Designing a minibinder against indole-3-glycerol phosphate synthase

Target sequence: MILDKIVKHKVVELERAKRENPLELISSRLERMSSPLDFYGAVKPNGTPKIIAEVKRASPSKGILRNNFSPEEIARGYERAGASAVSVLTDREFFKGDLVHLRRVKESVGIPVLRKDFIIDPYQVYEARLYGADAVLLIAAILDRKKMEELLGLVRSLGMSALVEVHDEWELEKALAAGGDIIGINNRNLKTFDVSLDVSIRISKLVPQGKVVVAESGISSTRDLRRLIDEGIYVFLIGEAFMRASDPGEMLRKMLLEFR

Starting binder sequence: MKYKSKLFVVFEGSEEVDEIEVDVEETDEKVVFRGKGEGGEEVEIEVPREEYKKLSSSDLEEVYKKLLRKAYGNVRVRKLVPVESPPS

Modelled complex:
């Protein structure tokens, strides 16, 4: 249900965005930009935990997570603490994010930056590149196979990586068939909001060797990390726990120290 | 393989986004798209498997638009976003 509301809103939002900033203007500006950073290489596991640390002001399920919100200060703290990449929510309506947050974070850190949004149209991929994204989120639950193939191809042609998010075996097959290299397994059911780390554990066993597996949602402690690492998962996307912490960077630093 | 395709559709002259459900069946020989007309009658379009493999995203959108015309008559679509999901 929430995904349907988000997609319906995005359809209208994109119609406005295309009128106000035509794709031709965006694409002409991309030629002067430096190449994206290697998000894939930054998150590829090497036997130690890799954290994609998320900047998220609010969510549909939890409301406002952090009132005193500076995306760039949070992101700098993440970088100092050893994050492998930063994820930035850019959805305004449901997450209280903004594309400007993406640009500000990109300008403030030297690690790759992921645009975390609901991409349904090539316009959004060009838009992500213009605002400095090194990677974008593609969600199997809101894309048909043909659209996913098209968007993934475009992401790569612009030098970016894609994190392809799945919730079950059916979505995983779609993601793999479309050529996904970085598979995000979301432990949160987007209909019920129930969270279980068992989703990552179960689905990861079906991901071919050579792909990067990222566990998303429900990770709030070193115990959670240890449980997932015991099952062979070394890459994690964490947001809510850090946004609720008094010092997000310090929490991240402490989590990584447990694994030297 | 059977699954559903939910179409988020904006018809010409409308400010609203409609949700229309399509049942899809893929076999080794063809892909069949099934919708319902206003009276509940089933309408369908078949695409040979080899042709389906070659369809771009925009080509597939045209298949859905053709199905909608069969289901609702002479309608014009301004925007269509298909989303695939499991049958249950």

The target is a bacterial enzyme of tryptophan biosynthesis. The site includes its N-terminal helix (Asp4 to Lys18), loop residues Ile120, Asp121 and Ala141 to Asp144, and helical residues from Arg145 to Glu150, with Trp170 and Lys174 nearby. All structures here, and all gains, losses and ties, are computed rather than measured. Each trial mutates the running best, initially the starting binder, and is compared with it.

Trial 1. The binder mutations are Val17→Tyr/Glu84→Arg. Val17, in a loop, packs against target Lys8 and Val11. Glu84, on strand 5, forms a salt bridge with target Arg145, hydrogen-bonds to its backbone, and also touches Asp144, Trp170 and Lys174. Predicted binding is much weaker, and the variant cannot be placed reliably. Arginine may be repelled by Arg145, or tyrosine may be too bulky.

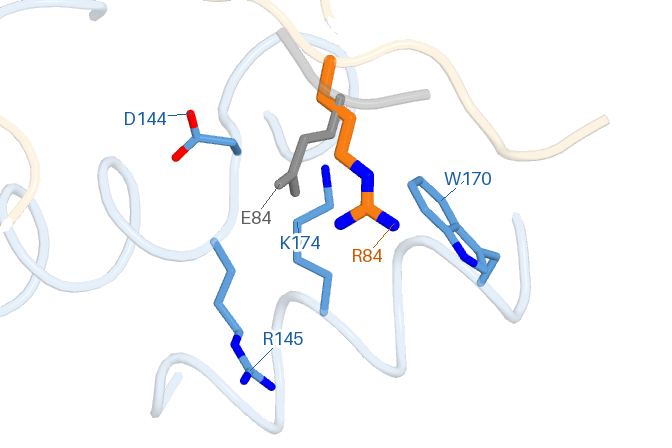
Glu84→Arg beside target Asp144, Arg145, Trp170 and Lys174, with the old side chain gray, the new one orange and the target blue. Throughout, dashed lines are the polar contacts of just the one model drawn; the text counts only contacts that most of the models share.

Trial 2. Ser57→Trp/Glu61→Asp alters binder helix 2. Ser57 nestles against target Lys146, Lys147 and Glu150, hydrogen-bonding to Lys147, with which Glu61 forms a salt bridge. The pair is predicted to be strongly deleterious. Trp57 reaches target Pro122 and keeps touching Lys147 and Glu150, but both polar links to Lys147 disappear. A large ring may fit poorly where serine sat.

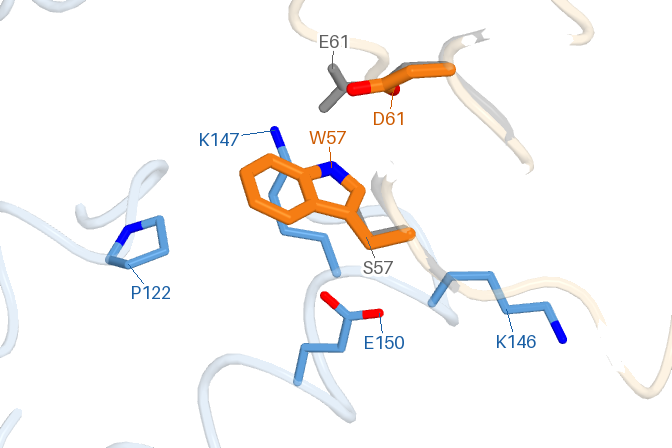
Ser57→Trp/Glu61→Asp with target Pro122, Lys146, Lys147 and Glu150.

Trial 3. Val17→Trp/Tyr52→Asp changes the valine lying against target Lys8 and Val11, and a helix 1 tyrosine that hydrogen-bonds to target Arg145 and holds Lys146 through packing and a backbone hydrogen bond. Predicted affinity is far lower, with no dependable pose. Tryptophan may crowd the target helix, while aspartate, despite its complementary charge, lacks tyrosine's reach and surface.

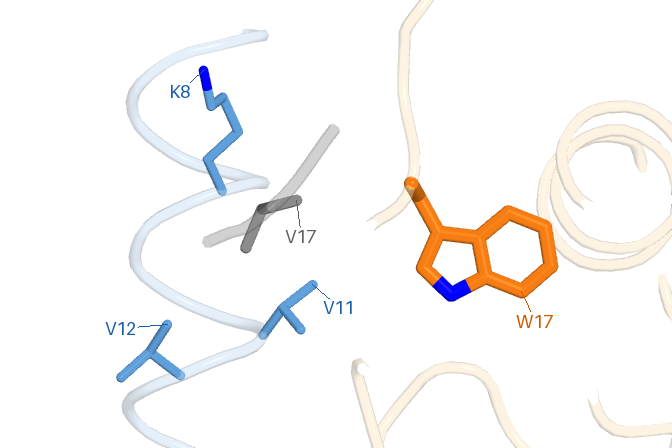
Val17→Trp overlaid on the earlier pose, near target Lys8, Val11 and Val12.

Trial 4. Next comes Leu55→Met/Lys79→Arg. Leu55, in a loop, makes a backbone hydrogen bond to target Lys146; Lys79, on strand 5, pairs with target Asp121 close to the like-charged Lys18. Predicted binding is stronger, and this becomes the running best. Both residues keep their predecessors' contacts, and Met55 adds packing on Lys146, although binder Lys53 loses its backbone bond there. The extra packing or arginine's broader charged group could be responsible.

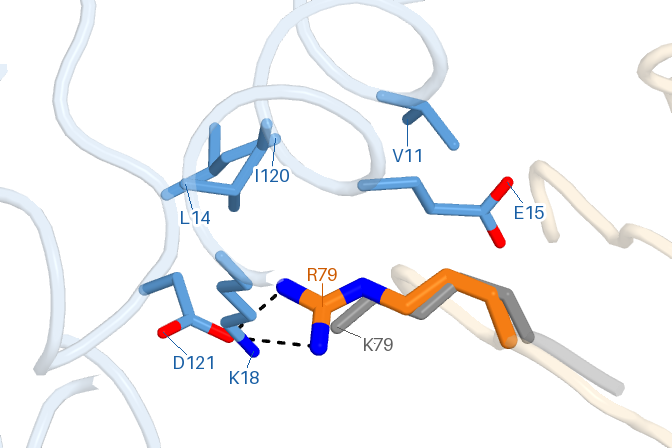
Lys79→Arg among target Val11, Leu14, Glu15, Lys18, Ile120 and Asp121.

Trial 5. Val81→Glu/Val83→Ile/Glu84→Asp falls entirely on strand 5. The valines rest on target Ile120 and Ile142 respectively, and Glu84 engages Arg145. The combination is predicted to be highly deleterious, leaving the binding mode uncertain. Glu81 would press a charge against a hydrophobic residue, and the shorter Asp84 may not reach its partners.

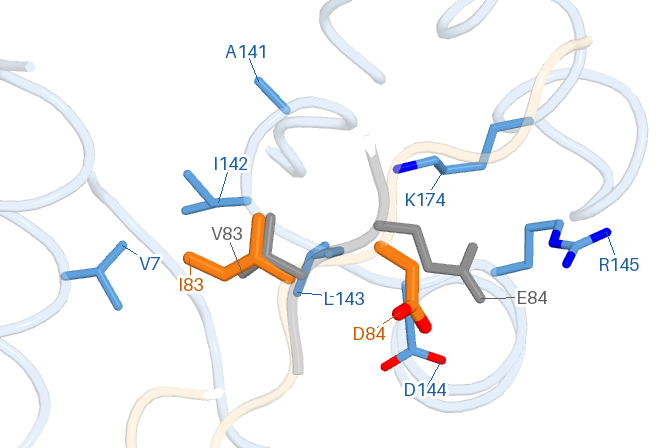
Glu84→Asp/Val83→Ile overlaid on the earlier pose, with target Val7, Ala141 to Arg145 and Lys174.

Trial 6. Arg79→Trp/Pro86→Thr replaces the partner of target Asp121 and a loop proline lying on target Trp170. The change is predicted to be neutral and is not kept. Trp79 spreads over target Val11, Leu14, Glu15 and Asp121, while Thr86 stays on Trp170 and hydrogen-bonds to target Asp168. These contacts may offset the lost salt bridge.

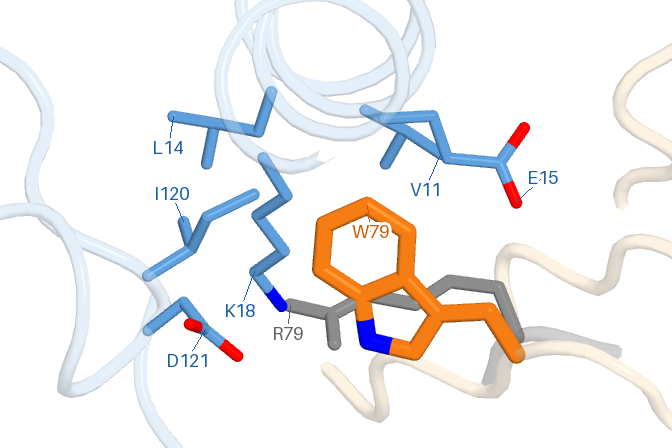
Arg79→Trp with target Val11, Leu14, Glu15, Lys18, Ile120 and Asp121.

Trial 7. In Glu61→Gln/Pro82→Ala, the glutamate is the one paired with target Lys147, and the strand 5 proline only grazes target Ile142, Leu143 and Asp144. Predicted affinity is higher, so both mutations are carried forward. Gln61 makes no lasting contact, but Ala82 forms a backbone-to-backbone hydrogen bond with Asp144, and binder Arg79 and Val81 now touch target Val11. Replacing proline supplies a backbone NH, which plausibly allows the new bond.

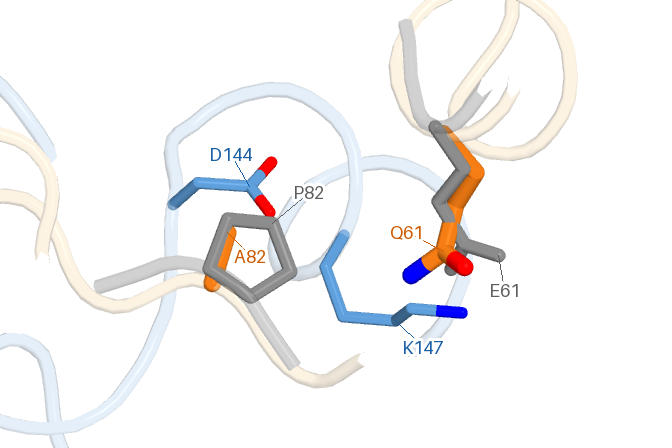
Pro82→Ala/Glu61→Gln beside target Asp144 and Lys147.

Trial 8. The mutations are Phe8→Ala/Val83→Phe/Glu84→Arg. Phe8, on strand 1, covers target Asp4, Val7 and Lys8; Val83 sits on target Ile142, and Glu84 pairs with Arg145. Predicted binding is far weaker, and no trustworthy complex emerges. Lost packing, crowding and charge reversal could each contribute.

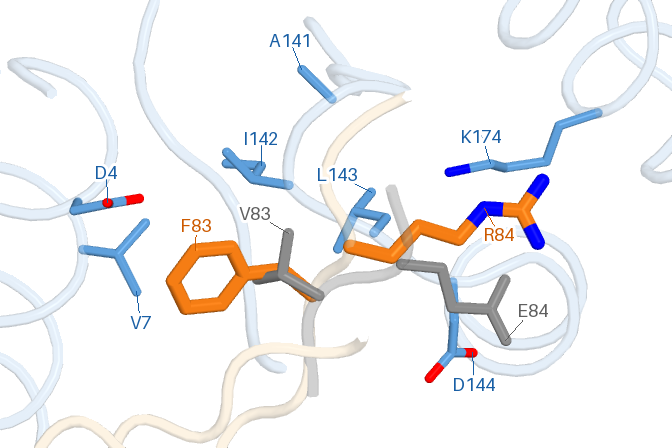
Glu84→Arg/Val83→Phe with target Asp4, Val7, Ala141 to Asp144 and Lys174.

Trial 9. Tyr3→Trp/Ala82→Ile enlarges two residues. Tyr3, on strand 1, packs on target Arg145 and Trp170 and hydrogen-bonds to the former; Ala82 bonds to the Asp144 backbone. Predicted affinity is about the same, and the running best stays. Trp3 keeps only Trp170, and binder Glu26 loses its salt bridge to Arg145. Ile82 preserves the backbone bond and adds packing on Asp144, perhaps compensating.

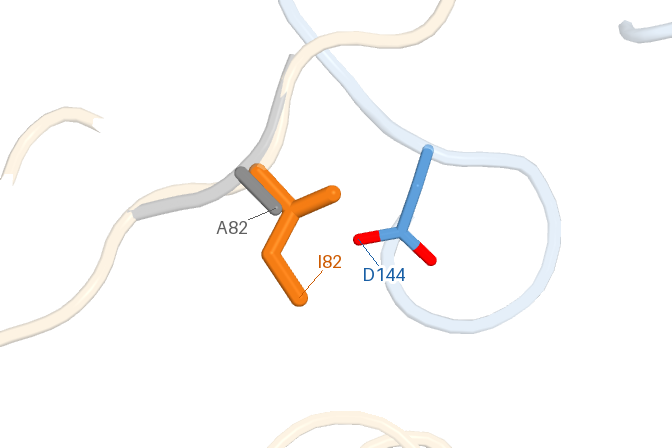
Ala82→Ile next to target Asp144.

Trial 10. Tyr52→Gln/Arg79→Gln/Glu84→Tyr changes two partners of target Arg145, along with the arginine that touches target Val11 and pairs with Asp121. The set is predicted to be strongly deleterious. Gln52 retains only its backbone bond to Lys146, Gln79 rests on Val11 and Glu15, and Tyr84 merely packs on Asp144. Binder Glu26 and Ala82 also lose their bonds. Dismantling much of the network around Arg145 is a likely cause.

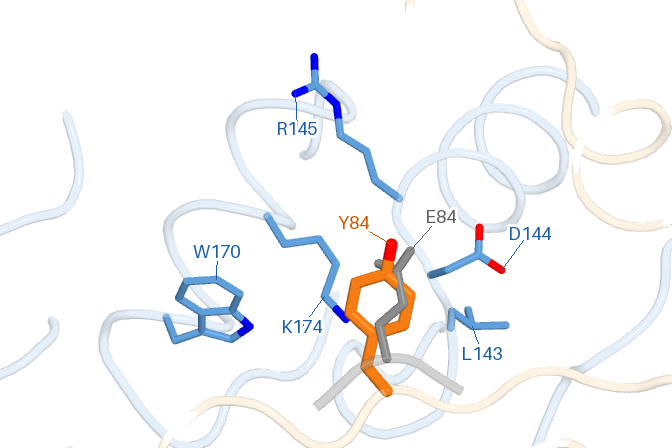
Glu84→Tyr with target Leu143, Asp144, Arg145, Trp170 and Lys174.

Trial 11. In Met1→Arg/Tyr3→Ser/Arg79→His, Met1 only brushes target Arg145 and Trp170, Tyr3 engages both, and Arg79 pairs with Asp121. Predicted binding is weaker. Arg1 brings a like charge near Arg145, Ser3 loses contact, and His79 packs on target Val11, Leu14 and Glu15. Since trial 6 tolerated losing the Asp121 salt bridge, the N-terminal changes are the likelier cause.

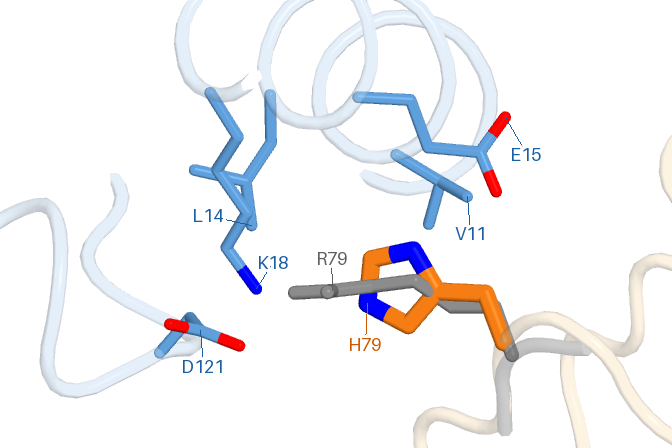
Arg79→His among target Val11, Leu14, Glu15, Lys18 and Asp121.

Trial 12. Glu21→Asp/Glu38→Lys/Pro87→Ala alters one residue on strand 2 and two in loops, none in steady contact with the target. The trio is predicted to be beneficial and joins the running best. The new residues make no steady contacts either, so the interface does not explain the gain.

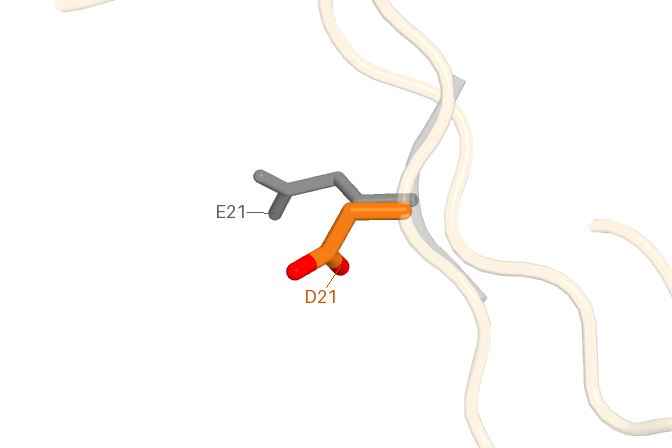
Glu21→Asp, with no target residue near enough to draw.

Trial 13. Consider Glu26→Tyr/Tyr52→Gly/Pro86→Ser. Glu26, on strand 2, forms a salt bridge with target Arg145, Tyr52 holds Arg145 and Lys146, and Pro86 lies on Trp170. Predicted affinity is much lower, and the binder's placement becomes unreliable. Two partners of Arg145 go at once, and glycine may also loosen helix 1.

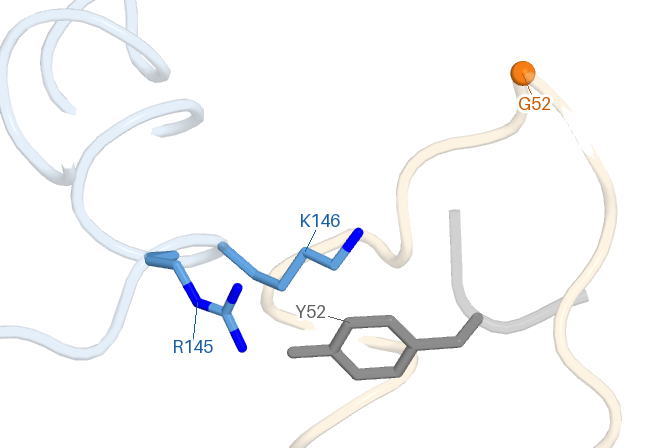
Tyr52→Gly overlaid on the earlier pose, beside target Arg145 and Lys146.

Trial 14. Met1→Trp/Phe8→Arg changes a residue now without steady contact and the ring covering target Asp4, Val7 and Lys8. Predicted binding is far weaker, with no well-defined pose. Arginine may suit the hydrophobic Val7 and positive Lys8 poorly, though Trp1 could also contribute.

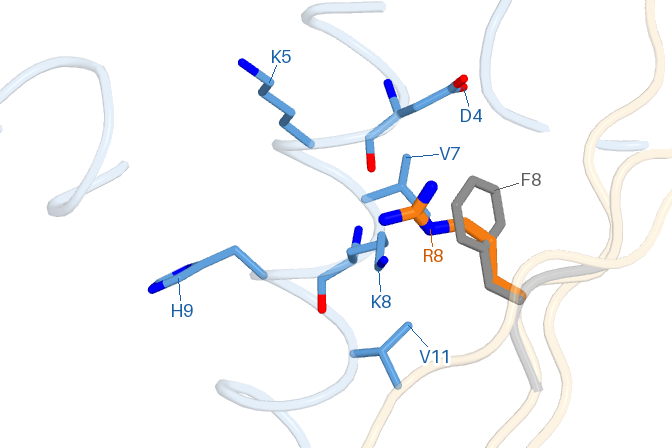
Phe8→Arg overlaid on the earlier pose, with target Asp4, Lys5, Val7, Lys8, His9 and Val11.

Trial 15. Phe8→Val/Arg79→Leu/Ala82→Val changes the residues contacting target Asp4, Val7 and Lys8, target Asp121, and target Asp144, respectively. The mutations are predicted to be neutral together and are not adopted. Val8 touches only Val7, Leu79 packs on target Val11 and Glu15, and Val82 keeps the backbone bond while packing on Asp144. New packing may balance the lost contacts.

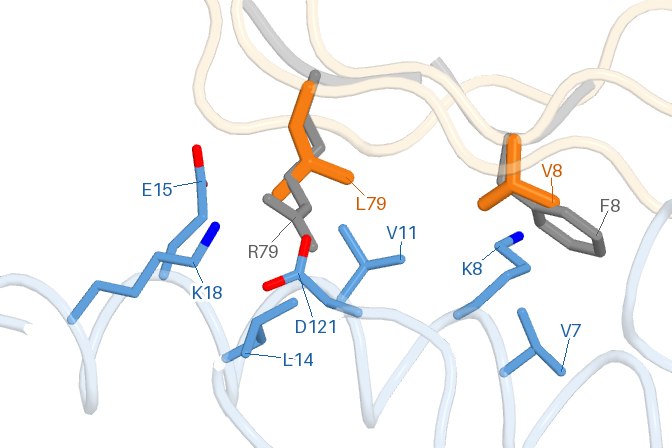
Arg79→Leu/Phe8→Val with target Val7, Lys8, Val11, Leu14, Glu15, Lys18 and Asp121.

The overall best design comes from trial 12 and carries Glu21→Asp/Glu38→Lys/Leu55→Met/Glu61→Gln/Lys79→Arg/Pro82→Ala/Pro87→Ala. Its interface is modelled with confidence, and its predicted binding is much stronger than the starting binder's.

Final binder sequence: MKYKSKLFVVFEGSEEVDEIDVDVEETDEKVVFRGKGKGGEEVEIEVPREEYKKMSSSDLQEVYKKLLRKAYGNVRVRRLVAVESPAS

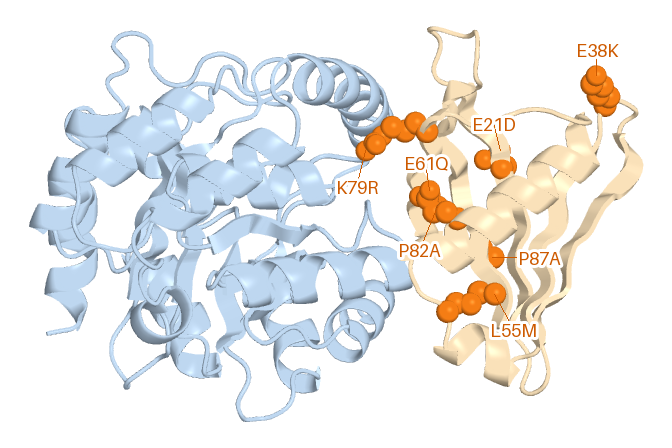
The final complex, with the target pale blue, the binder pale orange and side chains that differ from the start as orange spheres.

What does this target want? Every trial combines mutations, so single-position preferences remain inferences. The predictions favor surrounding target Arg145 with acidic and aromatic binder residues: Glu26, Glu84, Tyr52 and Tyr3. Every variant that replaces Glu84 or Tyr52 fares much worse, although Trp3 is tolerated. They also favor compact hydrophobic side chains at binder positions 17, 81 and 83, facing target Val11, Ile120 and Ile142, and a small polar residue at 57 beside target Lys147.

Binder position 82 appears to need a backbone able to bond with target Asp144, which alanine, valine and isoleucine all provide. Position 8 seems to prefer a hydrophobic group that reaches target Val7. Position 79 is more permissive, accepting arginine for a salt bridge or tryptophan or leucine for packing, and the salt bridge from position 61 appears dispensable. The predictions argue against added positive charge near target Arg145, charged residues at binder positions 8 and 81, and bulky rings at 17, 57 and 83.